The site on this target, a type II toxin-antitoxin system RelE/ParE family toxin from Cytophagales, posed a mixed chemical problem. A binder had to satisfy the exposed backbone of a strand, cover the aliphatic side chains beside it, and meet a helix that placed an acid and a base one turn apart. The binder was a nanobody (VHH) of 123 residues. All structures and outcomes here were predicted computationally, and none was tested by experiment.

Target sequence: MGEGKLYKIVIARPATIRYQEHVLSYLYDNFTFERASRIDENIIKTASTLSSKPARGRREKYLLGAEEDFRFILHKETRYFEIKIIYYIKEKESTVYVTDFFPTRMDPQRIIDNQ

Starting nanobody sequence: EVQLVESGGGVVQPGGSLRLSCAASGFTFSKYIMYWYRQAAGIERELIASIGTGGSADYVDSVKGRFTISRDNSENTMYLQMNSLRAEDTGLYYCASTTLEFYDDGGIIVIYWGQGTLVTVSS

The two are predicted to dock like this:
Amino acid sequence: MGEGKLYKIVIARPATIRYQEHVLSYLYDNFTFERASRIDENIIKTASTLSSKPARGRREKYLLGAEEDFRFILHKETRYFEIKIIYYIKEKESTVYVTDFFPTRMDPQRIIDNQ
Amino acid sequence: EVQLVESGGGVVQPGGSLRLSCAASGFTFSKYIMYWYRQAAGIERELIASIGTGGSADYVDSVKGRFTISRDNSENTMYLQMNSLRAEDTGLYYCASTTLEFYDDGGIIVIYWGQGTLVTVSS
Repeated sequence: MGEGKLYKIVIARPATIRYQEHVLSYLYDNFTFERASRIDENIIKTASTLSSKPARGRREKYLLGAEEDFRFILHKETRYFEIKIIYYIKEKESTVYVTDFFPTRMDPQRIIDNQ
Repeated sequence: EVQLVESGGGVVQPGGSLRLSCAASGFTFSKYIMYWYRQAAGIERELIASIGTGGSADYVDSVKGRFTISRDNSENTMYLQMNSLRAEDTGLYYCASTTLEFYDDGGIIVIYWGQGTLVTVSS
């Protein structure tokens, strides 16, 4: 049984770039510093939950043909601001690889392009 | 060396209260998101509460209204006030801390864990 084990969480370079250049830029352009900082923390809180039960995430339909089994969980901050946290699991390494922090209001073709 | 040390667990009747503490050292406590997880026998750890660096708290539905998470950055300590305890609250309670660290080719969410403190709710 693989249930109950804890996973290390690694953020792949495309995910760090998306986060820093798109997600954080959007937050600080559209919210007060205090609000943006809190939302930033909330996204990291959601990503951190992947340390347990990471197989709960749904399959990412835009990546179904890919070599890895891509999944996502959602971070919902407001009705208009929601992030897909896209990842795959390397079970033998007990590691989750986060490959994107994707704002769901962006063109979903950019999920494919980020790979 | 990073350490998270939980205390305050014990045996309590249904409807009773306990206050858990998590003493942190080896990192800048005020800059870390803090969490309480619990683990019942035969079940994986579950997140029950979290608190941001500015004190913003979140709870899972099963503990809302009964549990209160708080932090004292001057004492490097996080707390969990547990009221109206139920048998299903029995378990090992862990504190955890996270931050995102960047390296040359990506990042990692660094997660530190305490060793847990046992809470038993029995009549």

Numbering ran sequentially along each chain and followed no antibody scheme. In the starting model, the binder's CDR3 lay along the target strand, with Gly107 and Ile109 making backbone hydrogen bonds to target Ile11 and Ile9, respectively. CDR1 and CDR2 faced target Glu41 and Lys45 on the helix, while framework residues covered target Leu6. This design was the first lead, and each round compared a single substitution with the current lead.

Round 1 was Gly52Ser, and given this substitution the model expected diminished binding. Gly52, in the binder's CDR2, had only grazed target Glu41 and Lys45. The serine variant could not be placed reliably on the target, so its contacts offered no explanation. The position may have had little room for a side chain, or needed a backbone shape that glycine adopts most easily.

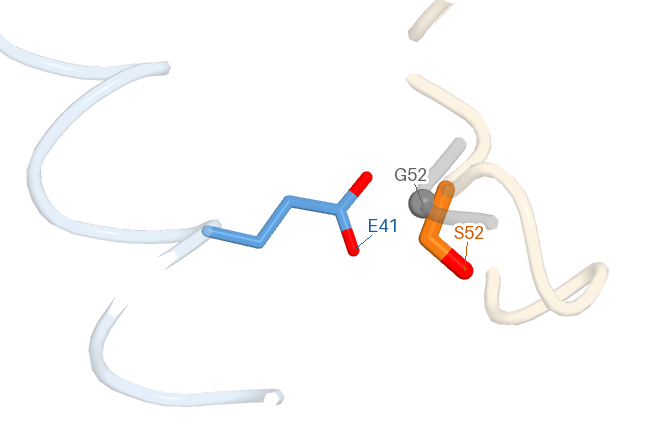
Gly52Ser beside target Glu41, with the old side chain in gray, the new one in orange and target residues in blue. In every panel, a dashed line is a polar contact in that particular model; the text goes by what most predictions agree on, which may be fewer bonds.

In round 2, as far as binding the target went, Gly107Asn was predicted to be highly detrimental. The binder's Gly107 had paired with target Ile11 through the backbone, and with asparagine the model settled on no dependable complex. Asparagine can in principle make the same backbone bond, so the cost probably came from its bulk or its effect on the shape of CDR3.

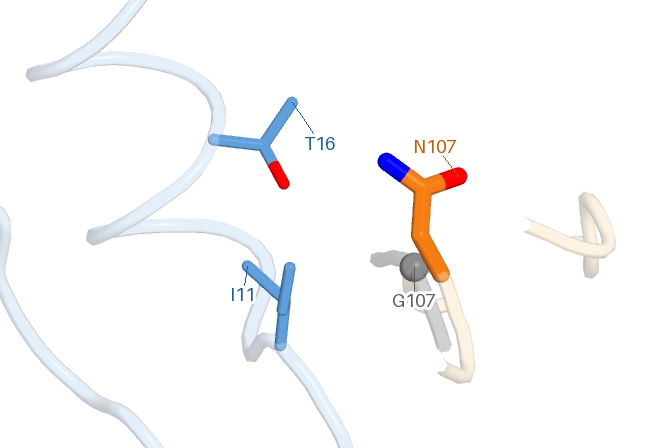
Gly107Asn with target Ile11 and Thr16.

Round 3 set Ile33Arg against the current lead, and the lead had a large advantage in predicted binding. Ile33, in CDR1, had rested against target Glu41 and Lys45, whose charged tips sit on hydrocarbon stems. Arginine might have paired with the glutamate, but it also brought length and positive charge toward the lysine. A poor fit there remained an inference, because the variant's position on the target was uncertain.

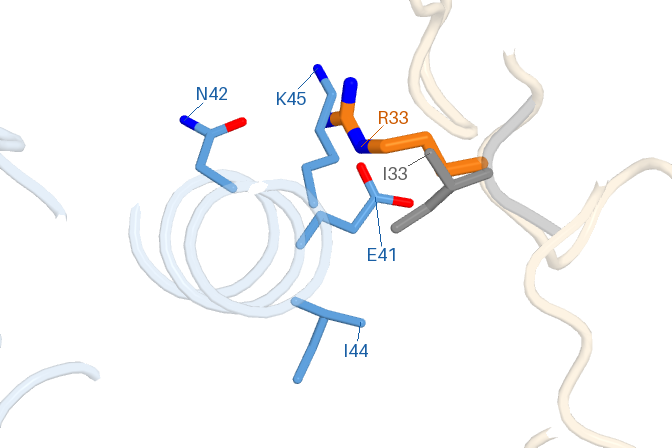
Ile33Arg laid onto the earlier design's pose, with target Glu41, Asn42, Ile44 and Lys45.

With Ser50Gly introduced in round 4, the binder's computed affinity fell sharply. Ser50, in CDR2, had lain against target Lys45, the residue that also formed a salt bridge with the binder's Asp58. No trustworthy arrangement emerged for the variant. Removing the side chain may have left the lysine less well supported, or loosened the binder's own strand.

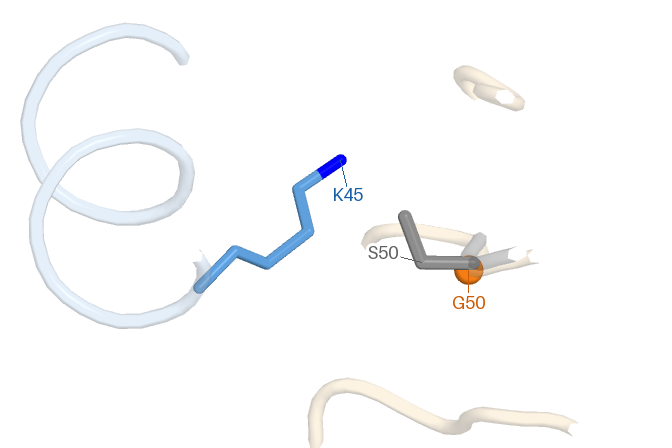
Ser50Gly next to target Lys45.

With Ser50Tyr, in round 5, the model suggested that the binder might well hold the target far less avidly. Serine's contact with target Lys45 gave way to a complex too uncertain to interpret. Since both removing and greatly enlarging this side chain were costly, the space beside the lysine seemed suited to a small residue.

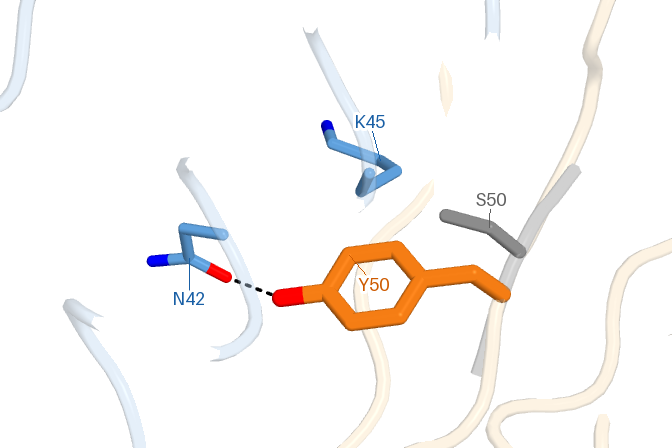
Ser50Tyr with target Asn42 and Lys45.

Given Ile33His in round 6, much poorer binding was expected. The substitution put a flat, polar ring where the binder's branched hydrocarbon had met target Glu41 and Lys45, and the model could not dock the variant with confidence. As with arginine, a plausible reading was that a polar group made a poor replacement for nonpolar packing along those side chains.

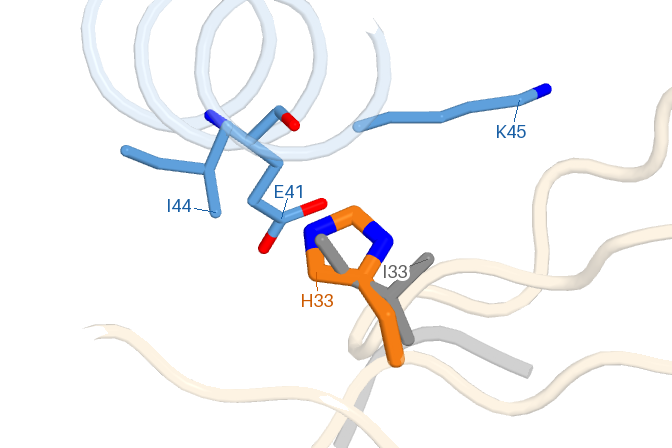
Ile33His among target Glu41, Ile44 and Lys45.

In round 7, Phe102Leu was beneficial as far as predicted binding went. This CDR3 residue leaned on target Thr16 both before and after, so the contacts alone did not explain the gain. A smaller aliphatic side chain may simply have fitted the helix surface more comfortably than a rigid ring. The variant became the current lead, and Leu102 was carried forward.

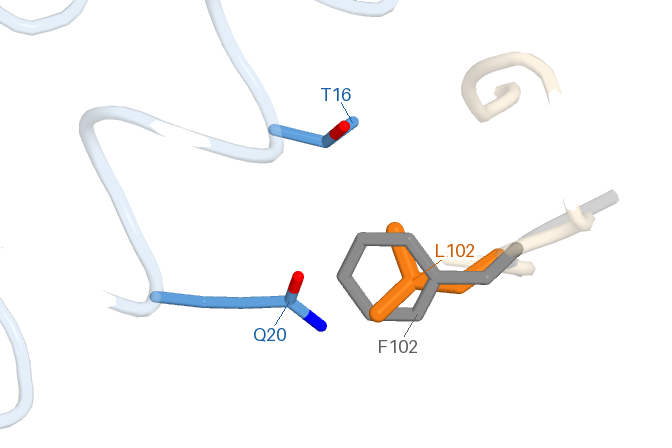
Phe102Leu with target Thr16 and Gln20.

Round 8 compared Gly107Ala with the current lead, and modelled binding favored the lead. Alanine kept the backbone hydrogen bond to target Ile11 and added packing against that residue. Elsewhere, binder Ser56 reached target Arg38 and binder Asp105 gained a backbone bond with target Arg13, but Leu102 lost its contact with target Thr16. Even a methyl group appeared to shift the loop, and the added contacts did not compensate.

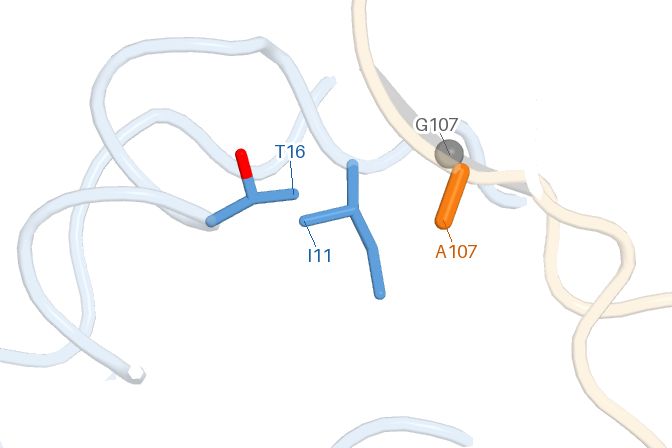
Gly107Ala beside target Ile11 and Thr16.

With Ile108Leu introduced in round 9, predicted affinity rose. The binder's Ile108, between the two CDR3 residues bonded to the target strand, had only brushed target Ile9 and Ile11. Leucine instead settled against target Lys8 and Val10. Moving the branch one carbon farther from the backbone probably let the same amount of hydrocarbon reach the valine and the stem of the lysine. Leu108 joined Leu102 in the current lead.

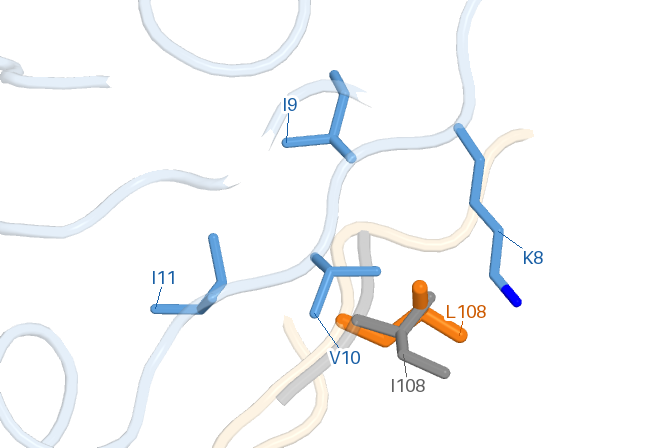
Ile108Leu along target Lys8, Ile9, Val10 and Ile11.

With Tyr103Thr, in round 10, the prediction was that the nanobody might well bind less avidly. Neither residue at this CDR3 position kept up a contact with the target, so the interface gave no direct reason. Tyrosine may have helped to hold the loop in shape from within the binder.

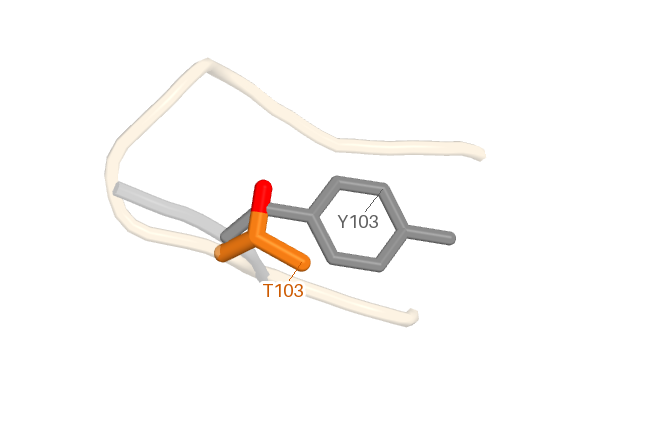
Tyr103Thr, with no target residue close enough to be drawn.

Given Ile109Met in round 11, the model expected greatly diminished binding. The binder's Ile109 had spanned strand and helix, touching target Ile9, Ile11, Ala47 and Ser48. Methionine preserved the backbone bond to Ile9 and most of that packing, but traded Ile11 for Ile44. Binder Ile111 also gained contact with target Ser48, while binder Thr53 stopped packing against target Glu41. Hydrophobicity alone seemed insufficient here: isoleucine is compact and favors strand geometry, and a longer, more flexible chain probably filled the space less well.

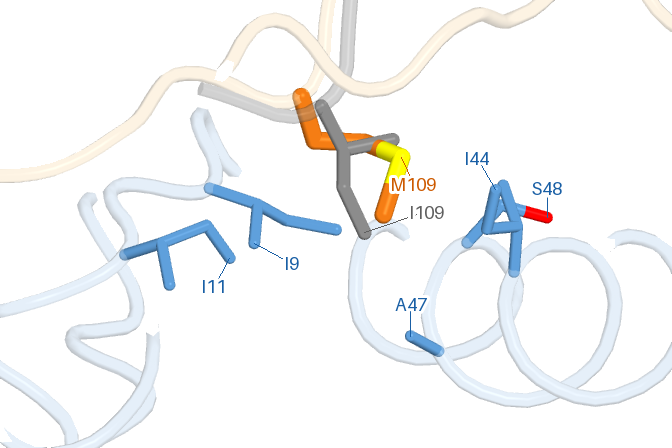
Ile109Met amid target Ile9, Ile11, Ile44, Ala47 and Ser48.

Round 12 returned to Gly107Ala, now on the lead carrying Leu108, and for predicted binding it was severely detrimental. Where glycine had bonded to the backbone of target Ile11, the variant this time yielded no reliable complex. The penalty exceeded that of round 8, perhaps because the neighboring leucine left the loop less freedom to accommodate a methyl group.

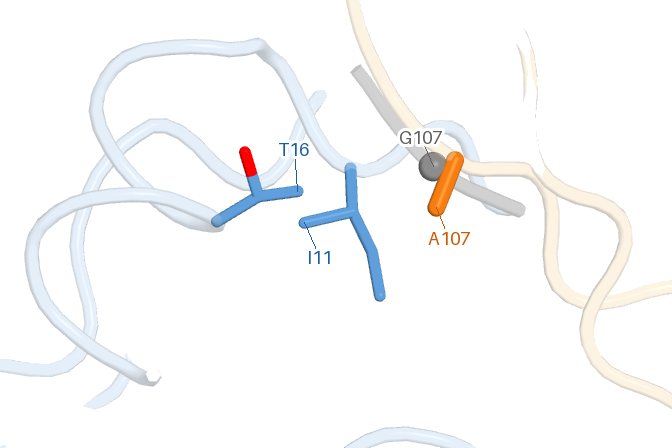
Gly107Ala with target Ile11 and Thr16.

In round 13, Gly52Arg faced the current lead, which kept a wide advantage in computed binding. The binder's glycine had made only glancing contact with target Glu41, whereas arginine lay against target Arg38 and Glu41 and hydrogen bonded to Asn42. These extra contacts did not account for the loss, although proximity to another arginine may have contributed. Together with the serine result, this suggested that CDR2 needed glycine's small size or backbone freedom.

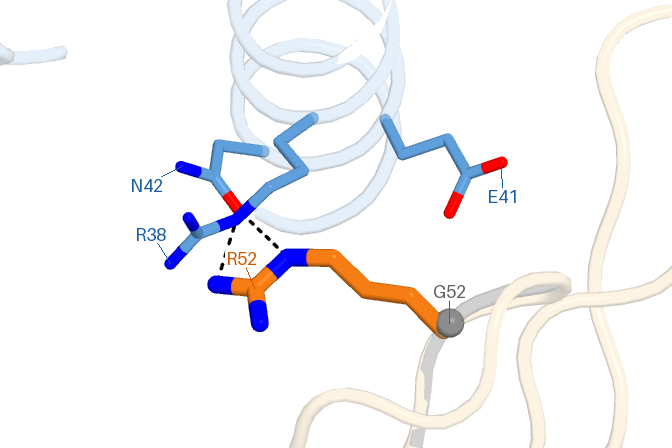
Gly52Arg near target Arg38, Glu41 and Asn42.

With Leu108Lys introduced in round 14, modelled affinity dropped steeply. Leucine's packing against target Lys8 and Val10 disappeared, and the lysine merely skimmed target Ile9, Val10 and Ile11. Binder Ser50 picked up contact with target Lys45, while Thr53 lost its packing against target Glu41. The likely cost was the loss of a nonpolar contact, possibly compounded by positive charge near target Lys8.

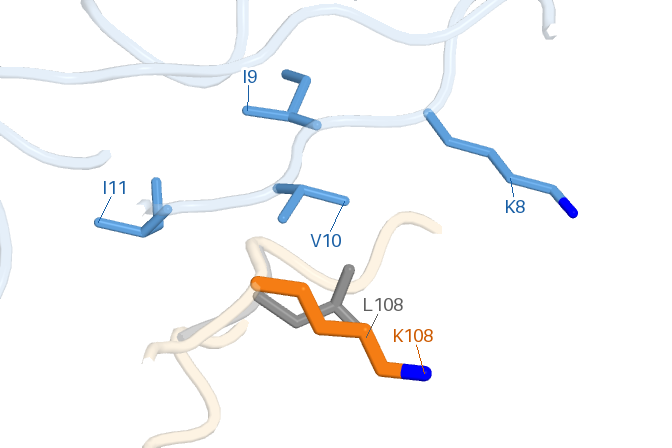
Leu108Lys along target Lys8, Ile9, Val10 and Ile11.

With Leu108Tyr, in round 15, the binder was predicted to hold the target less avidly. Tyrosine retained the contact with target Val10 but not the one with Lys8. Its ring still offered some nonpolar surface, which may be why it cost less than lysine. Of the residues tried at this position, only leucine had engaged both target side chains.

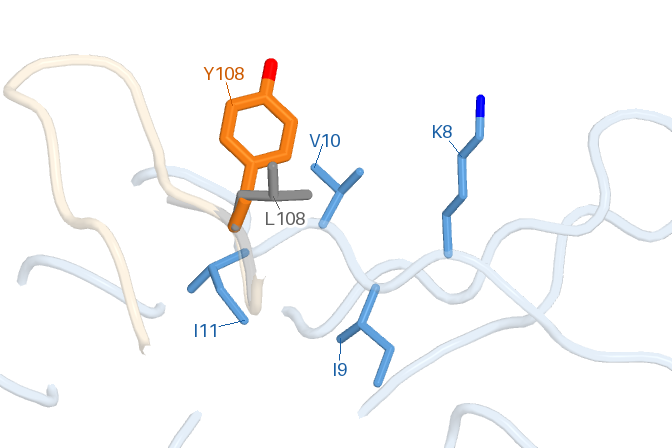
Leu108Tyr with target Lys8, Ile9, Val10 and Ile11.

Given Ile33Glu in round 16, far weaker binding was expected. In the current lead, Ile33 touched target Glu41, Ile44 and Lys45, and its replacement put a negative charge close to Glu41. The binder's framework gained contacts, Glu44 with target Gly4 and Lys53 and Arg45 with target Ser52, while Leu102 lost one with target Gln20. Repulsion probably contributed, but the similar outcomes for arginine and histidine pointed to a broader need for nonpolar packing at position 33.

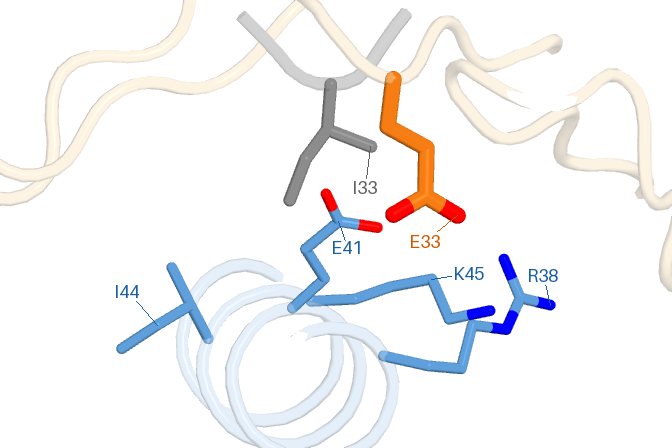
Ile33Glu among target Arg38, Glu41, Ile44 and Lys45.

In round 17, as far as binding went, Thr98Ser was predicted to be beneficial. The binder's Thr98, at the start of CDR3, had sat at the edge of contact with target Ile44 and Ser48. Serine formed a hydrogen bond to Ser48, as did the binder's Tyr35. Binder Glu44 and Ser50 gained packing against target Gly4 and Lys45, respectively, although Leu108 lost touch with target Lys8. Dropping the methyl group plausibly freed the hydroxyl to turn toward its partner. Ser98 was carried into the current lead.

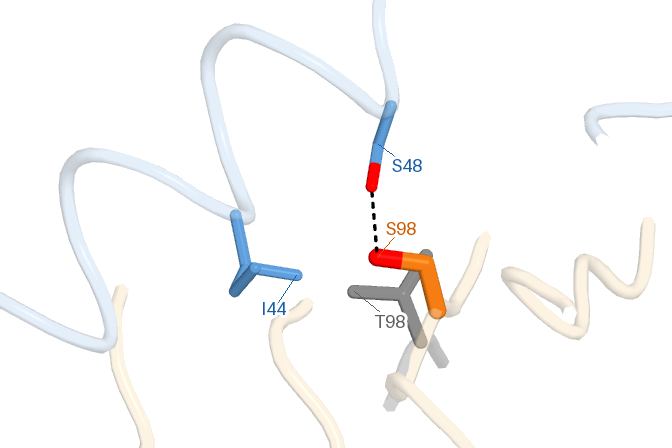
Thr98Ser beside target Ile44 and Ser48.

Round 18 weighed Ile111Lys against the current lead, and predicted binding strongly favored the lead. Ile111, in CDR3, had covered target Ile9, and the variant had no well-defined placement on the target. A charged amine would be expensive to strip of water against that hydrocarbon surface, which was a reasonable but unconfirmed explanation.

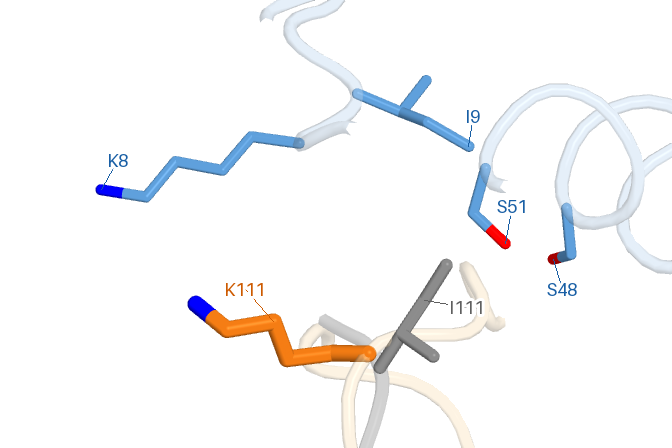
Ile111Lys laid onto the earlier design's pose, with target Lys8, Ile9, Ser48 and Ser51.

With Gly107Met introduced in round 19, predicted affinity fell a long way. Methionine maintained the backbone bond to target Ile11 and pressed against Ile11 and Thr16. However, binder Leu102 came away from target Thr16, as it had with alanine in round 8, and binder Ile33 lost target Ile44. A side chain at position 107 seemed to disturb the seating of the loop, an interpretation consistent with asparagine and alanine as well.

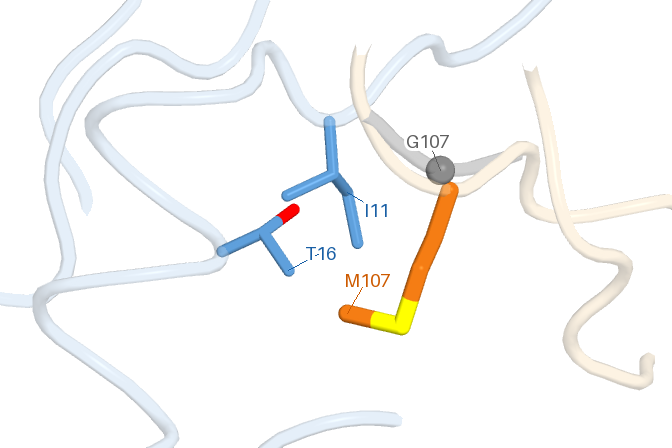
Gly107Met with target Ile11 and Thr16.

The highest-ranked design was the lead from round 17, which combined Phe102Leu, Ile108Leu and Thr98Ser. Its predicted binding was far better than that of the starting nanobody, and its interface was modelled with confidence.

Final nanobody sequence: EVQLVESGGGVVQPGGSLRLSCAASGFTFSKYIMYWYRQAAGIERELIASIGTGGSADYVDSVKGRFTISRDNSENTMYLQMNSLRAEDTGLYYCASSTLELYDDGGLIVIYWGQGTLVTVSS

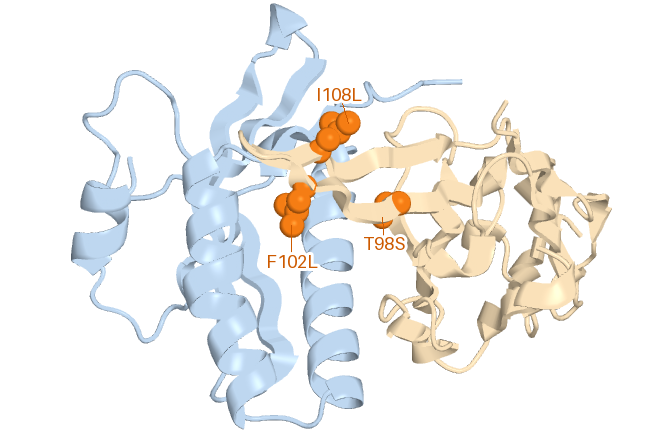
The whole final complex, with the target in pale blue, the binder in pale orange and the side chains that differ from the start as orange spheres.

Overall, the predictions favored a binder whose CDR3 paired with the backbone of target Ile9 and Ile11 and surrounded that pairing with branched aliphatic side chains. On the binder, this meant glycine at 107, leucine at 108, isoleucine at 109 between strand and helix, isoleucine at 111 over target Ile9, and leucine at 102 against target Thr16 and Gln20. Tyrosine was preferred to threonine at 103, despite making no lasting target contact.

Along the charged helix, the predictions favored nonpolar Ile33 against target Glu41, Ile44 and Lys45, with a small serine at binder position 50 and glycine at 52. The binder's Ser98 and Tyr35 supplied hydrogen bonds to target Ser48, Thr53 bonded to target Glu41, and Asp58 paired with target Lys45, while framework Arg45 and Trp113 covered target Leu6. Of these latter positions, only 98 was varied. The predictions disfavored charge at binder positions 33, 108 and 111, every side chain tried at 52 and 107, glycine or a bulky ring at 50, and flexible methionine at 109, even where such substitutions added contacts.